# Antibody Fv variants against a bacterial HTH domain protein

This site on a bacterial helix-turn-helix (HTH) domain protein mixes aliphatic side chains with glutamates, lysines and a terminal arginine. An antibody Fv has to cover the nonpolar surface while leaving the charged groups with either water or a partner. All structures and binding effects described here, however plausible, are computed and have not been measured.

Target sequence: MNVGLNVGLNKTEKKVIEILIENPSVTSVELAEKVGVTKRTIERAFKSLQEKKMIERIGSKRDGNWIVVR

Starting Fv: VH: EVQLVQSGAEVKKPGSSVKVSCKASGYTFNTYEFSWVRQAPGQGLEWMGEIFLGIDQAYYAQKFQGRVTITADESTSTAYMELSSLRSEDTAVYYCARLVKIPDIQEKYWGQGTLVTVSS VL: NFMLTQPHSVSESPGKTVTISCTRSSGSISSHPIQWYQQRPGSAPTTVIYRGSNRASGVPDRFSGSIDSSSNSASLTISGLKTEDEADYYCQSADRSTNSWVFGGGTKLTVL

In silico complex, binder last:
Amino acid sequence: MNVGLNVGLNKTEKKVIEILIENPSVTSVELAEKVGVTKRTIERAFKSLQEKKMIERIGSKRDGNWIVVR
Amino acid sequence: EVQLVQSGAEVKKPGSSVKVSCKASGYTFNTYEFSWVRQAPGQGLEWMGEIFLGIDQAYYAQKFQGRVTITADESTSTAYMELSSLRSEDTAVYYCARLVKIPDIQEKYWGQGTLVTVSS
Amino acid sequence: NFMLTQPHSVSESPGKTVTISCTRSSGSISSHPIQWYQQRPGSAPTTVIYRGSNRASGVPDRFSGSIDSSSNSASLTISGLKTEDEADYYCQSADRSTNSWVFGGGTKLTVL
């Protein structure tokens, strides 16, 4: 029996993933502008994606990049 | 237990196309990415491309751009790779691989491989 | 884009230790997690190490992975070699600038 869950990504999370794949150096401010949402909404999306193990932080807290886990 | 089962071996003529399938079971609904990798006889592993299921977006190695199409059908947990304009150097075993995500584990699982032979 | 360079072959006797290197030609080895795959003759690859140092499910603890930033390389170390370890071993990273996986050329391990 196959048991599992579909990857449940909301609209913001999908956009964040797309942009991160194409430009891993993008900031949360730039993401907020590109997606058309608040910075706080982007930061919540990051937290959600990280909890789903879809993104990972590489490098330092201030100088690092988010990568999509592939 | 995670399993990836690929379609059977194919013999193709130059200039034709092949479509290989890869059906996933087990943790398929937690899989975010499928990749396609090939291996010519006696050679190393060569990445062809991938699809991210959550965004339905495929990315291809530059070498295969324009000849390869990677798709997925989430309802059947199946990924597909189609390679067109086949040549003899496309003779290889074609593998699918996927990232399995469960608590504390993020490792790649591989299909059994599909031999595609391109000959006159 | 970059290359991952592995020795073409290594050999060692049962019970001994072998280390297989994987050196990145440009950019940091740490810019993306490193995987190691084992491929026995006639078989599909299987994962032995993911994310630099984590053993995949069912892999014995005599397999270990490490990263050395000073030499810009990753290493797979196999201690207590067994004849069943005879296989080809590939390291793998990804190049975020081209959205591509990058494989090392592979290392043939012979256990004599």

Numbering is sequential along each chain and follows no antibody scheme. Fv residues are marked heavy or light, and all others belong to the target. Each design is built on and compared with the reference, the best design so far, which at first is the starting Fv.

Design 1. Phenylalanine in place of light Ala94, in CDR-L3, is expected to enhance affinity. Both side chains lie against target Arg70, but the ring offers more surface. The Fv also shifts, so that heavy Val100 meets Arg70, light His32 and light Arg51 hydrogen-bond to its backbone, and heavy Lys101 leaves Lys53. The gain may therefore come partly from the new pose. This design becomes the reference.

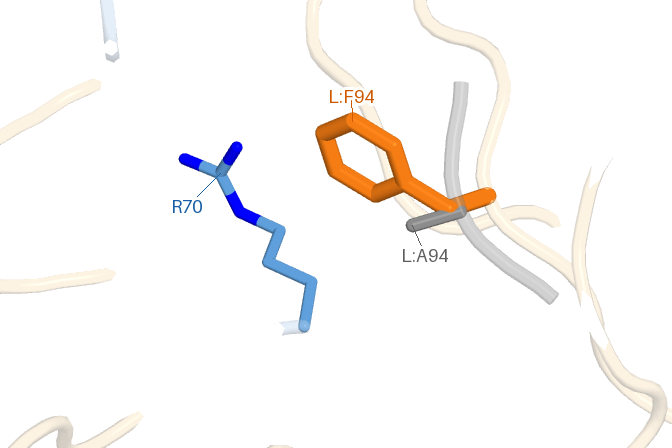
Phenylalanine in place of light Ala94 beside target Arg70, with the old side chain gray, the new one orange and the target blue. Only one of the repeated predictions is pictured each time, with dashes for its possible hydrogen bonds; only those that persist from model to model count as bonds in the text.

Design 2. Valine in place of heavy Tyr59, in CDR-H2, leaves predicted binding about the same. The tyrosine rests on target Ile21 and Glu22, whereas valine only grazes Ile21 and Arg70. New contacts may compensate, including heavy Gln57 with Ile21 and heavy Phe52 with Val68. The reference is unchanged.

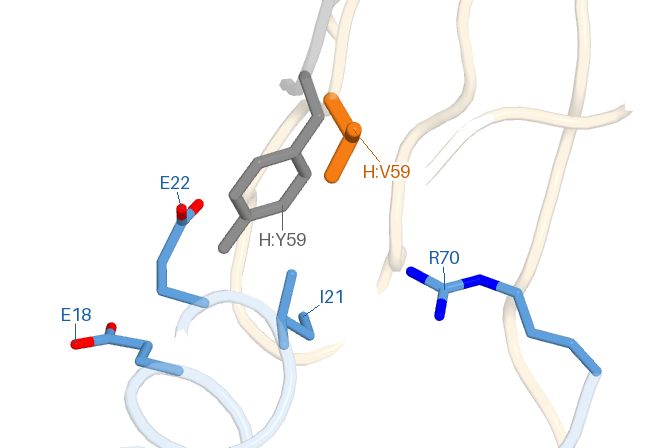
Valine in place of heavy Tyr59, with target Glu18, Ile21, Glu22 and Arg70.

Design 3. With valine in place of heavy Gly54 (CDR-H2) and leucine in place of heavy Lys101 (CDR-H3), the Fv is predicted to bind better. The glycine hardly reaches target Lys14, while valine finds a nonpolar partner in Leu9 as the pose adjusts. Neither residue at heavy 101 holds a steady contact here. Valine offers the more visible explanation, but the two effects cannot be separated. Both replacements enter the reference.

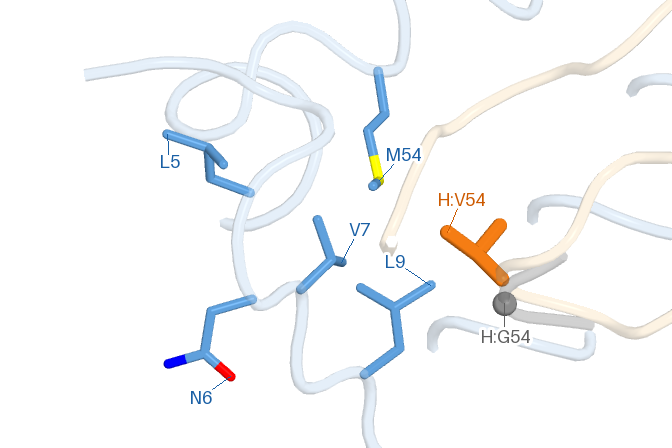
Valine in place of heavy Gly54, with target Leu5, Val7, Leu9 and Met54.

Design 4. Alanine in place of heavy Glu33, in CDR-H1, underperforms in silico. The glutamate has no lasting target contact, and alanine gains one with Arg70. However, the Fv moves, heavy Phe52 loses Arg70, and heavy Tyr32 loses its hydrogen bond to the Val69 backbone. The glutamate, which may support the pose indirectly, is kept.

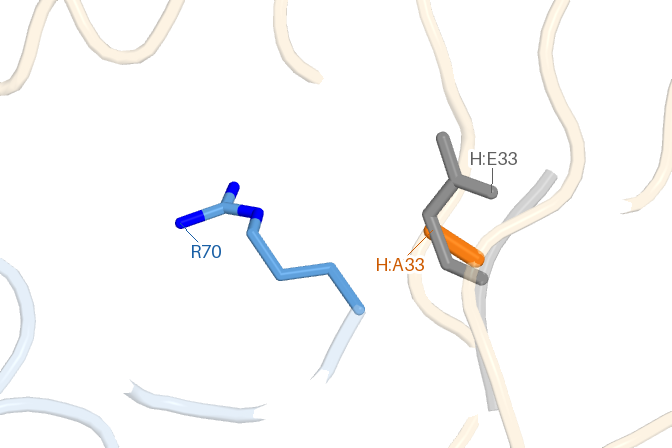
Alanine in place of heavy Glu33, with target Arg70.

Design 5. Leucine in place of heavy Tyr32 (CDR-H1), together with arginine in place of heavy Tyr59, is predicted to destabilize the complex severely. Heavy Tyr32 lies against target Met54, Val68 and Val69 and hydrogen-bonds to the backbones of Met54 and Val69, whereas leucine merely brushes Val3. The arginine still covers Ile21 and Glu22 but brings positive charge close to Arg70. Either change could be costly, and neither is kept.

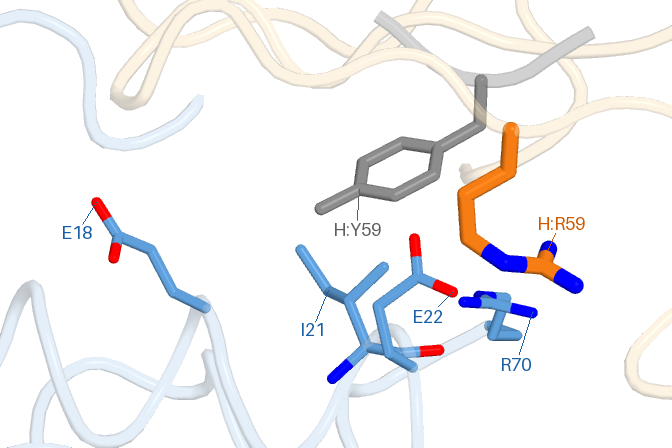
Arginine in place of heavy Tyr59, with target Glu18, Ile21, Glu22 and Arg70.

Design 6. Valine in place of heavy Asp104, in CDR-H3, makes no clear difference to expected affinity. The aspartate has no steady partner, and valine only skims target Val3. The shifted pose brings heavy Ile102 to Val69 and heavy Pro103 to Lys53 without a net benefit, so the reference stands.

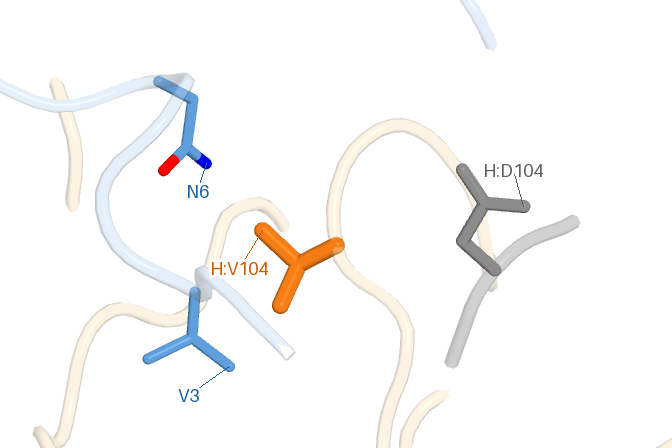
Valine in place of heavy Asp104 near target Val3 and Asn6, with the old binder laid onto the new pose.

Design 7. Leucine in place of light Phe94 is predicted to bind much worse. Like the ring, leucine sits against target Arg70, although the pose changes. The contacts do not explain so large a loss. Phenylalanine stays in the reference.

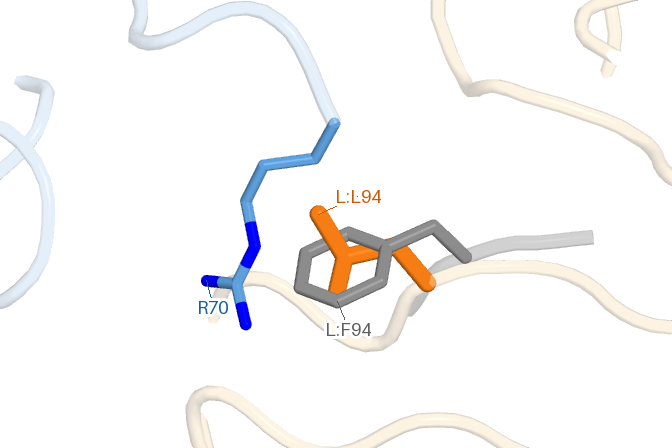
Leucine in place of light Phe94, with target Arg70.

Design 8. Glycine in place of light Arg51, in CDR-L2, is expected to reduce affinity. The arginine forms a salt bridge with target Glu56 and a hydrogen bond to the Arg70 backbone, and glycine supplies neither. New contacts of heavy Ile102 with Leu5 and light Arg96 with Ile67 apparently fail to make up the loss. Arginine is retained.

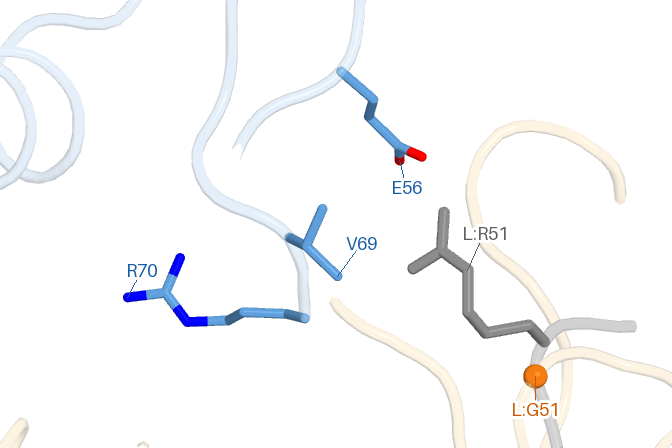
Glycine in place of light Arg51, with target Glu56, Val69 and Arg70.

Design 9. Tyrosine in place of heavy Phe52, in CDR-H2, underperforms by a wide margin in silico. The ring still touches target Ile21, Val68 and Arg70, and a hydrogen bond to Arg70 is added. Yet the Fv shifts and heavy Tyr32 loses its bond to the Val69 backbone. Fitting a hydroxyl into this largely nonpolar spot may cost more than the new bond returns. The replacement is dropped.

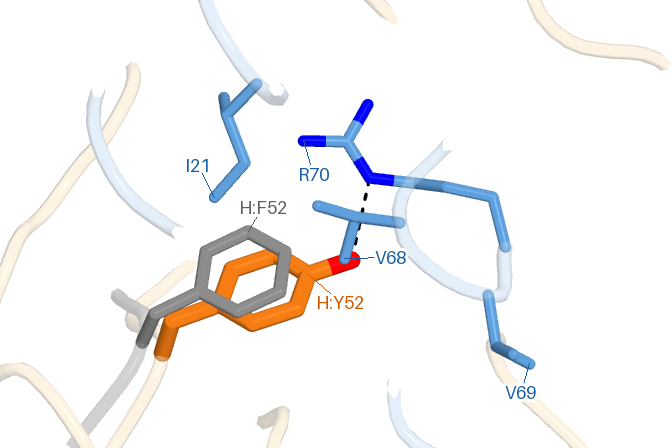
Tyrosine in place of heavy Phe52, with target Ile21, Val68, Val69 and Arg70.

Design 10. Glutamate in place of heavy Phe52 is predicted to destabilize the complex. It keeps contact with target Ile21 and forms a salt bridge with Arg70, but gives up Val68, and heavy Tyr32 again loses its bond to Val69. Charge pairing seems a poor substitute for the nonpolar ring, which remains.

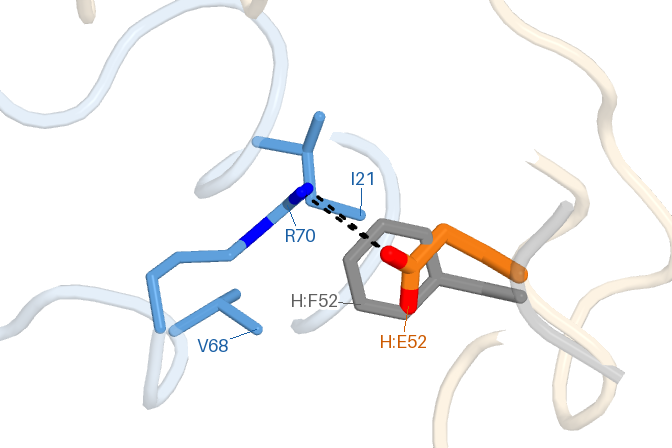
Glutamate in place of heavy Phe52, with target Ile21, Val68 and Arg70.

Design 11. Asparagine in place of light Arg51 is expected to reduce affinity sharply. The variant cannot be placed reliably on the target, so its contacts are unknown. A short, neutral amide presumably cannot replace the salt bridge to Glu56, though that does not explain why it fares worse than glycine. The reference holds.

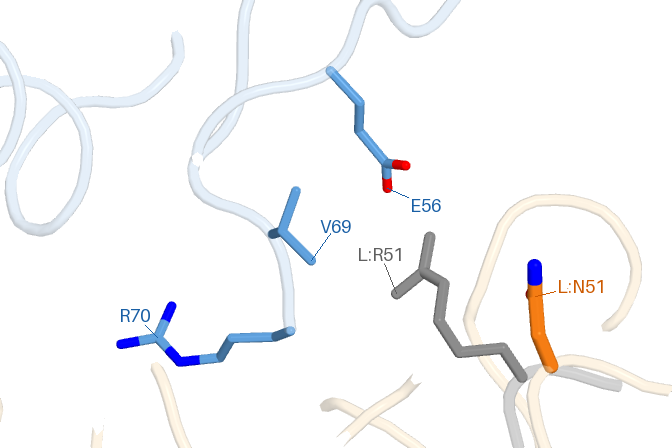
Asparagine in place of light Arg51, laid onto the earlier design's pose, with target Glu56, Val69 and Arg70.

Design 12. Combining phenylalanine in place of heavy Tyr59 with threonine in place of heavy Asp104 gives an Fv that is predicted to bind worse. Without its hydroxyl, the ring keeps target Ile21 but loses Glu22, and heavy Phe52 slips off Val68. Neither residue at heavy 104 engages the target steadily. The contacts point toward heavy 59, but the pairing leaves the cause open. Neither replacement is carried forward.

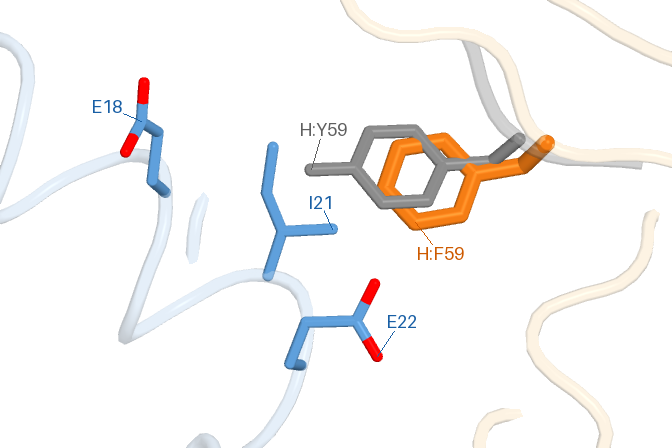
Phenylalanine in place of heavy Tyr59, with target Glu18, Ile21 and Glu22.

Design 13. Arginine in place of heavy Ile55, in CDR-H2, is predicted to destabilize the complex greatly. The isoleucine lies along a target helix at Lys14, Ile17 and Glu18, while the variant yields no trustworthy pose. A long, charged side chain probably fits poorly against Ile17 and beside Lys14. Isoleucine is kept.

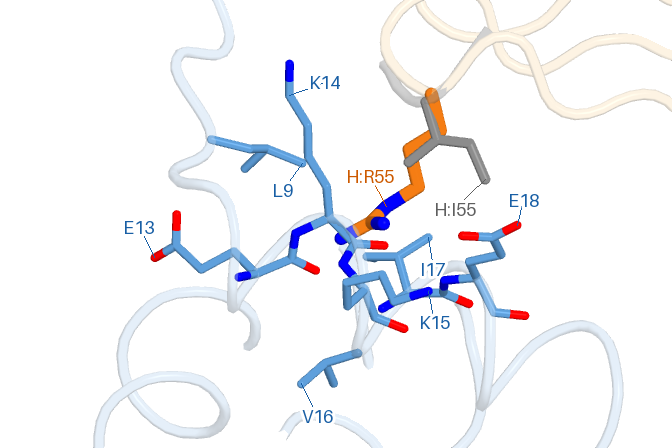
Arginine in place of heavy Ile55, laid onto the earlier design's pose, with target residues including Lys14, Ile17 and Glu18.

Design 14. Isoleucine in place of light Phe94 outperforms the reference in silico. Contact with target Arg70 persists. Heavy Lys108 gains a hydrogen bond to the Arg70 backbone and light Arg96 meets Ile67, while light Trp101 leaves Arg70. Since the isomeric leucine fares so poorly, shape probably matters more here than hydrophobicity alone. This design becomes the reference.

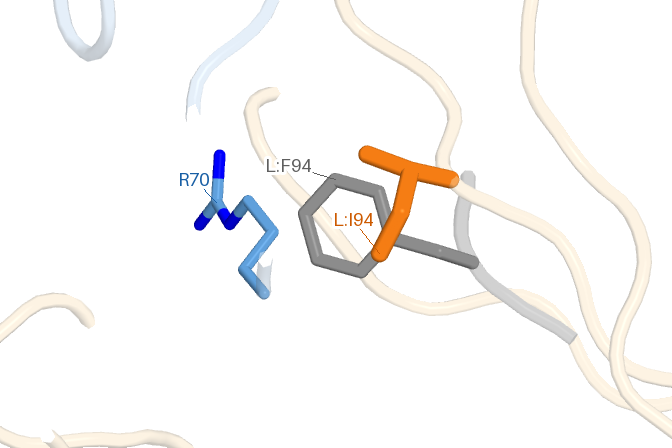
Isoleucine in place of light Phe94, with target Arg70.

Design 15. With tryptophan in place of heavy Tyr59, the Fv is predicted to bind worse. Both residues rest on target Ile21 and Glu22 and hydrogen-bond to Glu22, so the contacts leave the difference unexplained. Tyrosine stays.

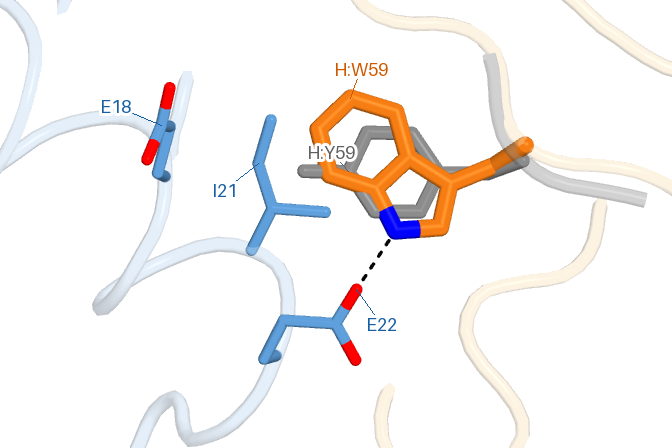
Tryptophan in place of heavy Tyr59, with target Glu18, Ile21 and Glu22.

Design 16. Threonine in place of heavy Tyr32 is expected to reduce affinity. The tyrosine leans on target Met54 and hydrogen-bonds to the Val69 backbone. Threonine also carries a hydroxyl but makes no lasting contact, probably because it is too short. It is not adopted.

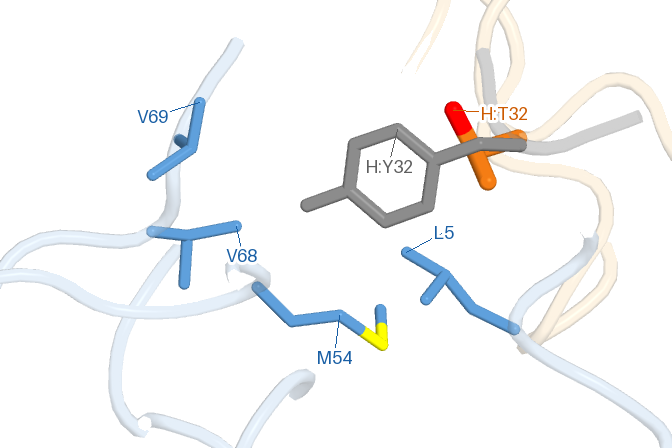
Threonine in place of heavy Tyr32, with target Leu5, Met54, Val68 and Val69.

The best overall is design 14, which is predicted to bind far better than the starting Fv and has a confidently modelled interface. It carries valine in place of heavy Gly54, leucine in place of heavy Lys101 and isoleucine in place of light Ala94.

Final Fv: VH: EVQLVQSGAEVKKPGSSVKVSCKASGYTFNTYEFSWVRQAPGQGLEWMGEIFLVIDQAYYAQKFQGRVTITADESTSTAYMELSSLRSEDTAVYYCARLVLIPDIQEKYWGQGTLVTVSS VL: NFMLTQPHSVSESPGKTVTISCTRSSGSISSHPIQWYQQRPGSAPTTVIYRGSNRASGVPDRFSGSIDSSSNSASLTISGLKTEDEADYYCQSIDRSTNSWVFGGGTKLTVL

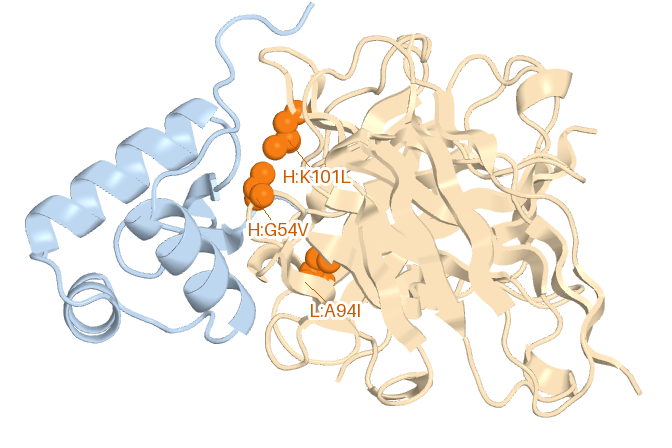
The whole final complex, with the target pale blue, the binder pale orange and the side chains that differ from the start as orange spheres.

The predictions favor a binder that surrounds target Arg70 and covers the nonpolar surface nearby. In the final model, heavy Glu50 pairs with the arginine's charge and light Asn99 hydrogen-bonds to it, while heavy Phe52, heavy Leu99 and light Ile94 lie against it. Of the residues tried, isoleucine suits light 94 best, followed by phenylalanine. At heavy 52, the preference is for a nonpolar ring that also spans Ile21 and Val68.

Around this core, the models favor isoleucine at heavy 55 against the helix, tyrosine at heavy 32 to reach Met54 and the Val69 backbone, and arginine at light 51 opposite Glu56. Heavy Val54 and heavy Leu101 are favored as a pair, the first meeting Leu9 and the second, in the final model, Lys53 and Met54. Nothing tried at heavy 59 surpasses tyrosine, although valine is tolerated.

The predictions argue against leucine at light 94, tyrosine or glutamate at heavy 52, arginine at heavy 55, tryptophan at heavy 59, alanine at heavy 33, and shorter side chains at heavy 32 or light 51. They also suggest that an extra hydrogen bond or salt bridge to Arg70 is a poor trade when it disturbs neighboring contacts.